A methionine in a loop, right next to a tryptophan, is the landmark of this site on MTH_45, a MEMO1 family protein from Methanothermobacter thermautotrophicus. Around it lie a glycine-rich loop, a loop carrying an isoleucine and an aspartate, and a helix with acidic side chains. All the complexes described here are computed models, so the binding outcomes are predictions too, not measurements.

Target sequence: MIRRPAVAGAFYERDPAALRRRIEWCFEHELGPGTLPAVGSMRRIKGVIAPHAGYMYSGPVAAHAYHELVSDGIPGTLVIICPNHTGMGSGVSLMQQGAWETPLGTVEIDSELAEAIVRESGIIDLDETAHLAEHSCEVHVPFIQYFTDNFRIVPVTMWMQGHETAADVGHAVASAIRETGRDAAVIASTDFTHYSPQDIAEATDRRIIDRITAMDDTGMYGVISELNATMCGYGPVAATIIASRILGATECDLLRYATSGDVTGDRSSVVGYAHLS

Starting minibinder, 69 residues: MRLRFSLPQRNDASTVRYLARKGLDDEAIERILELRVGERMRVGDFEVRKRLVKTAYGRPIIKVYVFER

This is the structural model for those sequences.
Amino acid sequence: MIRRPAVAGAFYERDPAALRRRIEWCFEHELGPGTLPAVGSMRRIKGVIAPHAGYMYSGPVAAHAYHELVSDGIPGTLVIICPNHTGMGSGVSLMQQGAWETPLGTVEIDSELAEAIVRESGIIDLDETAHLAEHSCEVHVPFIQYFTDNFRIVPVTMWMQGHETAADVGHAVASAIRETGRDAAVIASTDFTHYSPQDIAEATDRRIIDRITAMDDTGMYGVISELNATMCGYGPVAATIIASRILGATECDLLRYATSGDVTGDRSSVVGYAHLS
Amino acid sequence: MRLRFSLPQRNDASTVRYLARKGLDDEAIERILELRVGERMRVGDFEVRKRLVKTAYGRPIIKVYVFER
Repeated sequence: MIRRPAVAGAFYERDPAALRRRIEWCFEHELGPGTLPAVGSMRRIKGVIAPHAGYMYSGPVAAHAYHELVSDGIPGTLVIICPNHTGMGSGVSLMQQGAWETPLGTVEIDSELAEAIVRESGIIDLDETAHLAEHSCEVHVPFIQYFTDNFRIVPVTMWMQGHETAADVGHAVASAIRETGRDAAVIASTDFTHYSPQDIAEATDRRIIDRITAMDDTGMYGVISELNATMCGYGPVAATIIASRILGATECDLLRYATSGDVTGDRSSVVGYAHLS
Repeated sequence: MRLRFSLPQRNDASTVRYLARKGLDDEAIERILELRVGERMRVGDFEVRKRLVKTAYGRPIIKVYVFER
């Protein structure tokens, strides 16, 4: 199956040349890293966290994730874990085979790694339906395609994001990567606080980010519950922390935080964006 | 039959919430919660089954499967 882009023309430009210019804009933006990265080969990064709003809003913050990932060396496979915004499909849905189309070309699914992940946990389903209209995995793909057409993906959506579910997903991903010997990294897709005054969003997000930089997935769930936070992808983040730890990661750094208010000027109702790796 | 969706049964509150968001009414959800592993039931045009599956840590957990008939 070839999955056609669900949000071309809405979250990012449909025209390939315009999309490439938008991606460059994200990297060169004041809220972005300021430059395009040089492709590296160190390959130390196990996971990154990036926002998934439209490129004009969260793209510069997301560009920090891709600047770090590309500078570290682009892995052969990216496991992209995202929240289920549509309500379609199973509690945890993995697309096992086929390809995703974007304006910049087609990226194949790493079917071998995908099969290994599903074998590691019975809670993960082979379910394409959850992915068809879900933007939060898709928006990350063109950023990598800008630099190379030589990579594959394993997209995973999480409708059920409880801590035990995230732990299962994270462990399954890490075990499968080890078992297959894949050169892979994990992308956790999330925006942070939604539709709150700037000061409240920043305070809430700081508390959540402090748990994430401590690689404290348990504490993150505690803070989210305490504050009734509106972070959309806390399951994906927890799964990524757990997988990264198993794969040997010892550090998680905040590289950039911003809100929609920093982009639009409307600070009365903002969405928080952060990059961590 | 074709799988429509599935979910792990974590606890009654979260299972109820997820099934309700799929459009199942309270009576259907209550029947699903009472369904035993290995049994099946009909809900409208769907068939519901439960199986034990293993998590990534090797623990058994009940998984609810909803099939399109």

Of the residues named here, those numbered above 69 belong to the target, and the rest are the binder's. At the start, L7, P8, R10 and Y18 of the binder gather around that methionine, M160. S6 on strand 1 hydrogen bonds to the target's S90, G91 and D125, helix 1 lies along the glycine-rich loop, and the loop carrying A56 and Y57 rests on the target helix near D168 and H171.

The P8V variant is predicted to bind the target about as well as the starting design. The proline on strand 1 sits against the target's I123 and M160, and valine, another compact nonpolar residue, does the same. Y18 loses its hydrogen bond to the G89 backbone at no apparent cost. The starting design stays.

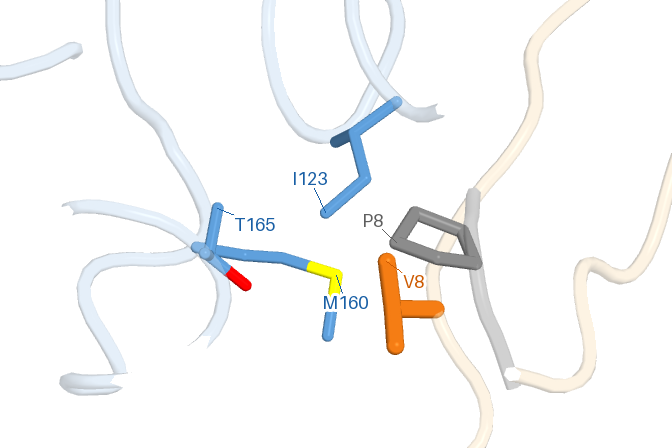
P8V, with the old side chain in gray, the new one in orange and target residues I123, M160 and T165 in blue. Dashes in these pictures mark polar contacts in a single prediction; the text follows the consensus of the predictions, so the two can differ.

The computed binding call for R10D+K63R against the target is a gain. In the loop after strand 1, R10 leans on M160 and E164, whereas the shorter aspartate hydrogen bonds to T165 and the G162 backbone. On strand 4, R63 repeats the lysine's contacts with G122 and I123 and its salt bridge to D125. Elsewhere, F5 picks up S90 and P8 picks up V92 and T165, while Y18 leaves M160 and strand 3 lets go of G122. The new bonds make D10 the likelier contributor, but neither edit is tested alone. Both carry forward into the best design so far.

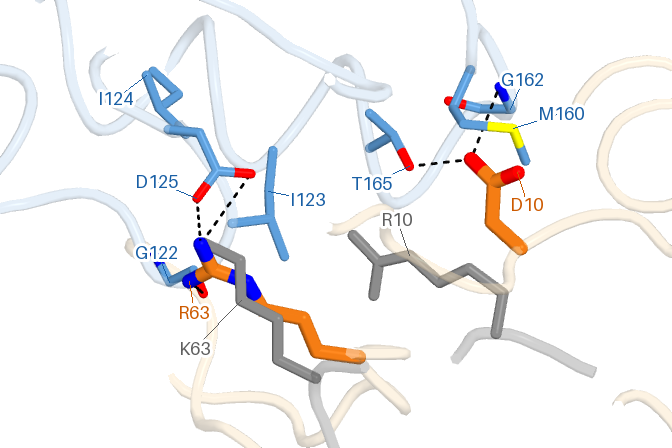
R10D+K63R, shown with target residues including G122, I123, D125, M160, G162 and T165.

Incorporating F5Y+P8L is expected to reduce affinity. Tyrosine at position 5 on strand 1 lies against S90 just as phenylalanine does. Leucine, however, keeps only I123 from the proline's cluster of V92, I123, M160 and T165, and D10 loses its hold on G162 and T165. A longer, more flexible residue at position 8 may unseat the loop that follows, although F5Y could share the blame. Neither edit is kept.

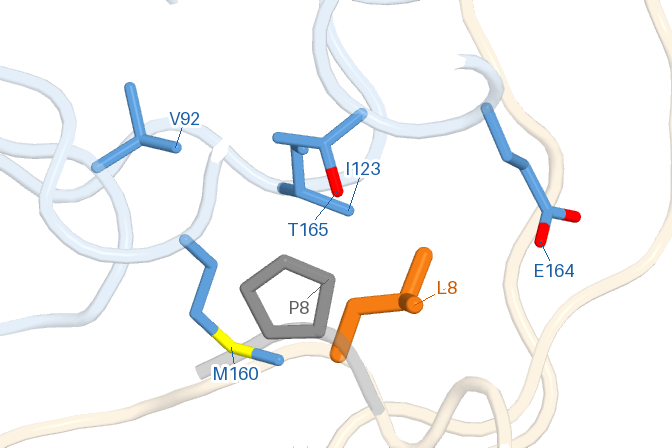
P8L among target residues V92, I123, M160, E164 and T165.

The S6Y+D10H variant is modelled as a far weaker binder than the best design so far. It replaces two small hydrogen-bonding side chains, S6 facing D125 and D10 facing G162 and T165, with rings. The variant cannot be placed reliably on the target, so its contacts are unknown and crowding is only a plausible explanation. Both edits are dropped.

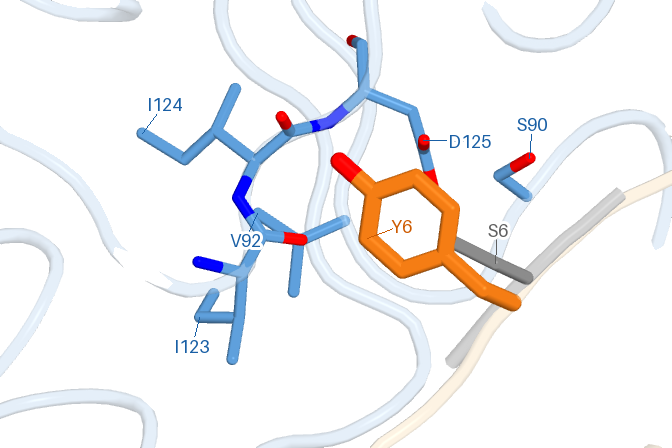
S6Y laid onto the earlier design's pose, with target residues S90, V92, I123, I124 and D125.

Predicted binding under P8L+D10R is severely impaired. L8 only grazes I123, M160 and T165, and R10 trades the aspartate's hydrogen bonds for a glancing contact with M160. The binder shifts, taking L7 and S14 off M160 and breaking the bond from R21 to the T86 backbone. This stretch seems to fit best with compact residues, though the two effects cannot be separated. P8 and D10 stay.

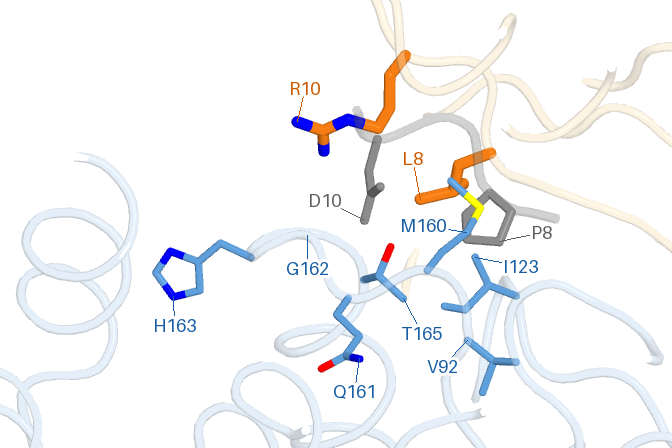
P8L+D10R beside target residues including V92, I123, M160, G162 and T165.

The S6L+R59H variant is predicted to bind the target far worse. Leucine has no hydroxyl to offer D125, and histidine, shorter than arginine and mostly neutral, is a poor substitute in the salt bridge from R59 on strand 4 to E164. No dependable model of the complex emerges. Both variants that enlarge S6 end this way, which suggests that strand 1 needs a small residue to lie close to S90 and G91, though each carries a second edit. Neither edit goes forward.

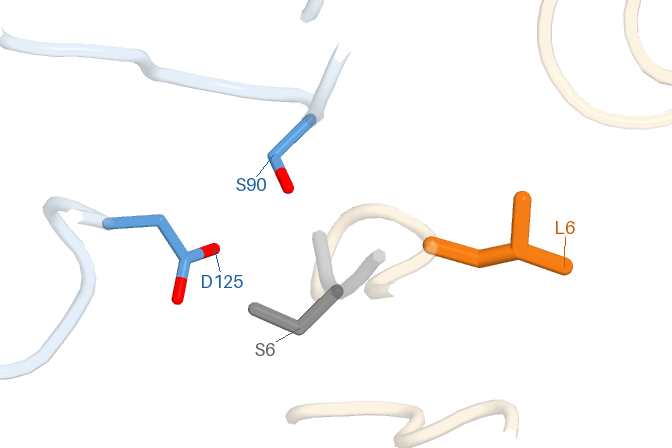
S6L overlaid on the earlier design's pose, next to target residues S90 and D125.

The computed binding call for Y18F is a large gain. Y18, on helix 1, lies against S90, G91 and W159 and hydrogen bonds to the backbone of G89 and G91. Phenylalanine keeps the packing and gives up those bonds, and the salt bridge from R59 to E164 also disappears. The contacts alone don't explain the gain. One possibility is that burying the hydroxyl costs more in lost water interactions than its bonds repay. Y18F joins R10D+K63R in the best design so far.

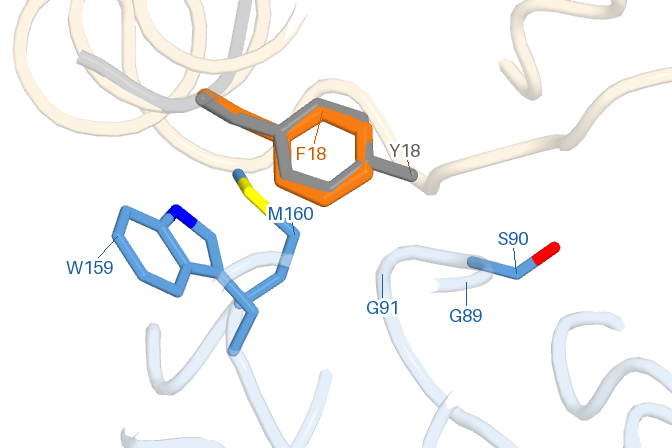
Y18F with target residues G89, S90, G91, W159 and M160.

Incorporating L3H is expected to leave affinity much as it is. Leucine, early in strand 1, only brushes D125, while histidine rests against it and forms a hydrogen bond. A polar partner suits an aspartate, but the new bond may do little more than replace one to water. L3 stays.

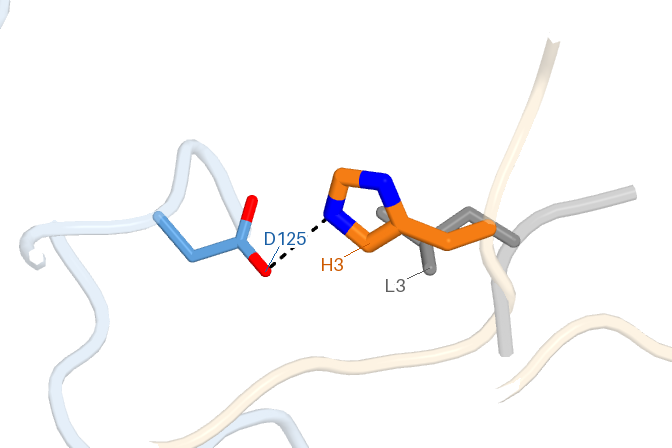
L3H next to the target's D125.

The I61V variant is modelled as a weaker binder than the best design so far. I61 on strand 4 is in light contact with I123, E164 and T165, and valine, one carbon smaller, retains only the faint contact with I123. Isoleucine may fill useful space between the target's loop and helix even without pressing tightly on either. The edit is dropped.

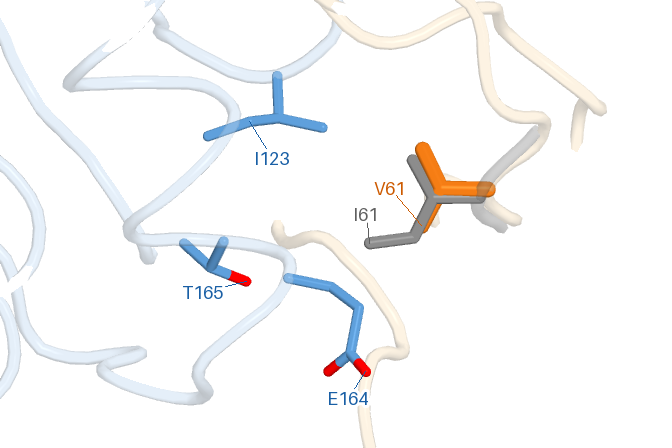
I61V with target residues I123, E164 and T165.

Predicted binding under R21M is preserved. On helix 1, arginine hydrogen bonds to the T86 backbone and lies against G87. Methionine cannot make that bond, but it keeps G87 and adds nonpolar contact with W159, while D10 loses its packing against G162. The gains and losses seem roughly to cancel, and R21 stays.

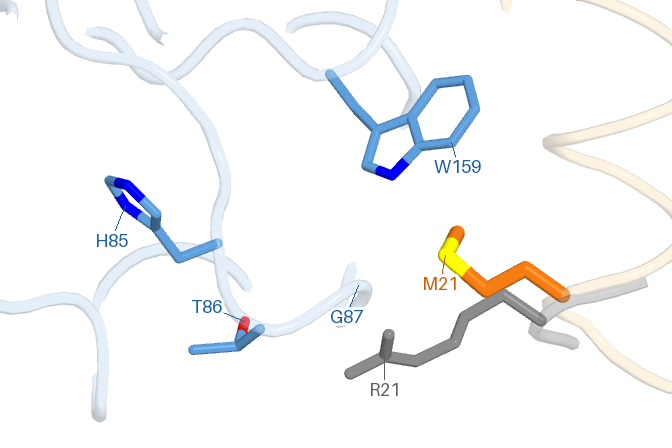
R21M among target residues H85, T86, G87 and W159.

The K54Q variant is predicted to bind about as well as the best design so far. Lysine and glutamine at this strand 3 position both make only marginal contact with G122, so the positive charge appears to contribute little. The edit is not carried forward.

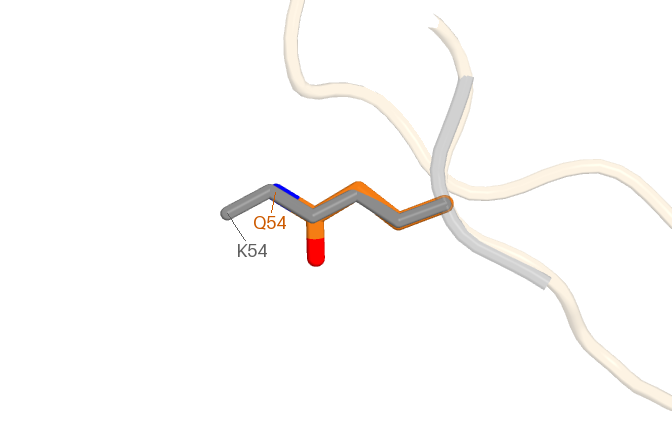
K54Q, with no target residue near enough to be drawn.

The computed binding call for K22A is a loss. K22 reaches from helix 1 to hydrogen bond with the backbone of G87 and G89, and alanine has no lasting contact with the target. A glycine-rich loop leaves its backbone carbonyls accessible, so a long side chain ending in an amino group is probably a good way to hold it. K22 stays.

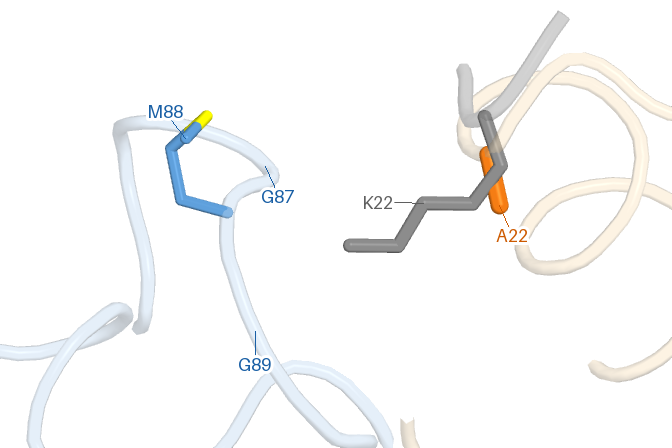
K22A beside target residues G87, M88 and G89.

Incorporating I61Q is expected to reduce affinity. Glutamine exchanges the isoleucine's light contacts with I123, E164 and T165 for a hydrogen bond to T165, and Y57 gains contact with E164. Those additions don't account for a loss. Taken with I61V, the result suggests that this position needs both the bulk and the nonpolar character of isoleucine, which is retained.

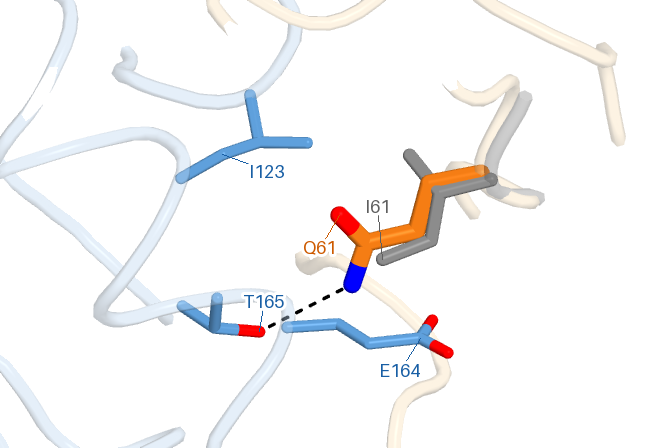
I61Q with target residues I123, E164 and T165.

The D10R+A56S variant is modelled as a far weaker binder than the best design so far. R10 keeps contact with M160 and forms a salt bridge to E164, but gives up the hydrogen bonds to G162 and T165. In the loop after strand 3, S56 keeps the alanine's contacts with D168, H171 and A172 and adds hydrogen bonds to D168 and A172. P8 loses T165, while I61 settles against I123. Both variants that restore R10 fare very badly, which points to the loss of D10, although a hydroxyl squeezed against the target helix could carry its own cost. Both edits are dropped.

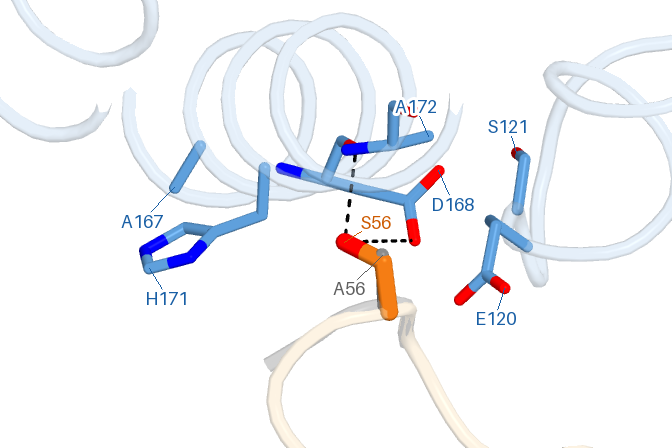
A56S among target residues E120, S121, A167, D168, H171 and A172.

Predicted binding under R21M+I61V is impaired. Each side chain behaves as it does alone: M21 trades the T86 bond for contact with W159, and V61 falls short of E164 and T165. Since R21M alone is about neutral and I61V alone is a loss, the valine is the likely cause. Neither edit is kept.

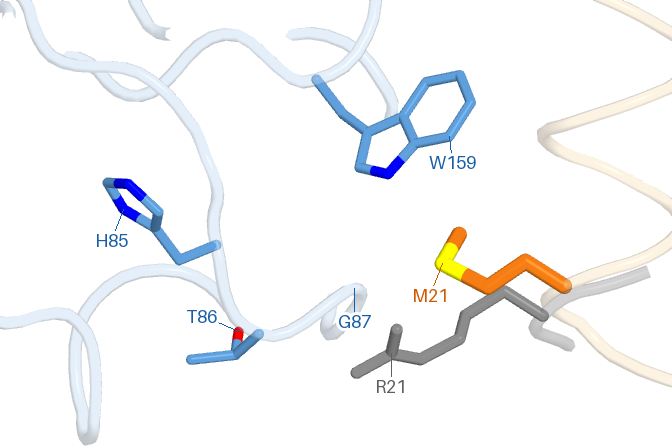
R21M in the R21M+I61V variant, with target residues H85, T86, G87 and W159.

The best design overall carries R10D+Y18F+K63R. It is predicted to bind far better than the starting minibinder, and its interface is modelled with confidence.

Final sequence: MRLRFSLPQDNDASTVRFLARKGLDDEAIERILELRVGERMRVGDFEVRKRLVKTAYGRPIIRVYVFER

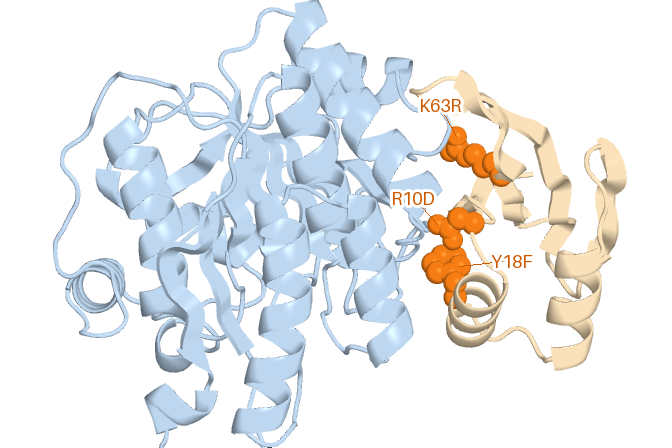
The whole final complex, with the target in pale blue, the binder in pale orange and the side chains changed by R10D+Y18F+K63R as orange spheres.

For this target, the predictions favor compact residues along strand 1 and the loop after it: serine at 6 to bond with S90, G91 and D125, proline at 8 against I123 and M160, and aspartate at 10 to bond with G162 and T165. Valine also serves at 8 in the starting design. On helix 1, they favor phenylalanine over tyrosine at 18, the clearest gain from a single edit, and lysine at 22 for the backbone of the glycine-rich loop. Isoleucine is preferred at 61, while A56 and Y57 cover the target helix and R63 holds G122 and I123. Positions 3, 21 and 54 each tolerate the substitution tried.

The models argue against trimming K22 and against making position 61 smaller or polar. They also disfavor bulky residues at 6, leucine at 8 and arginine or histidine at 10, though that evidence comes from paired edits. An extra hydrogen bond is no guarantee of better predicted binding here, and a side chain's size and polarity seem to matter at least as much.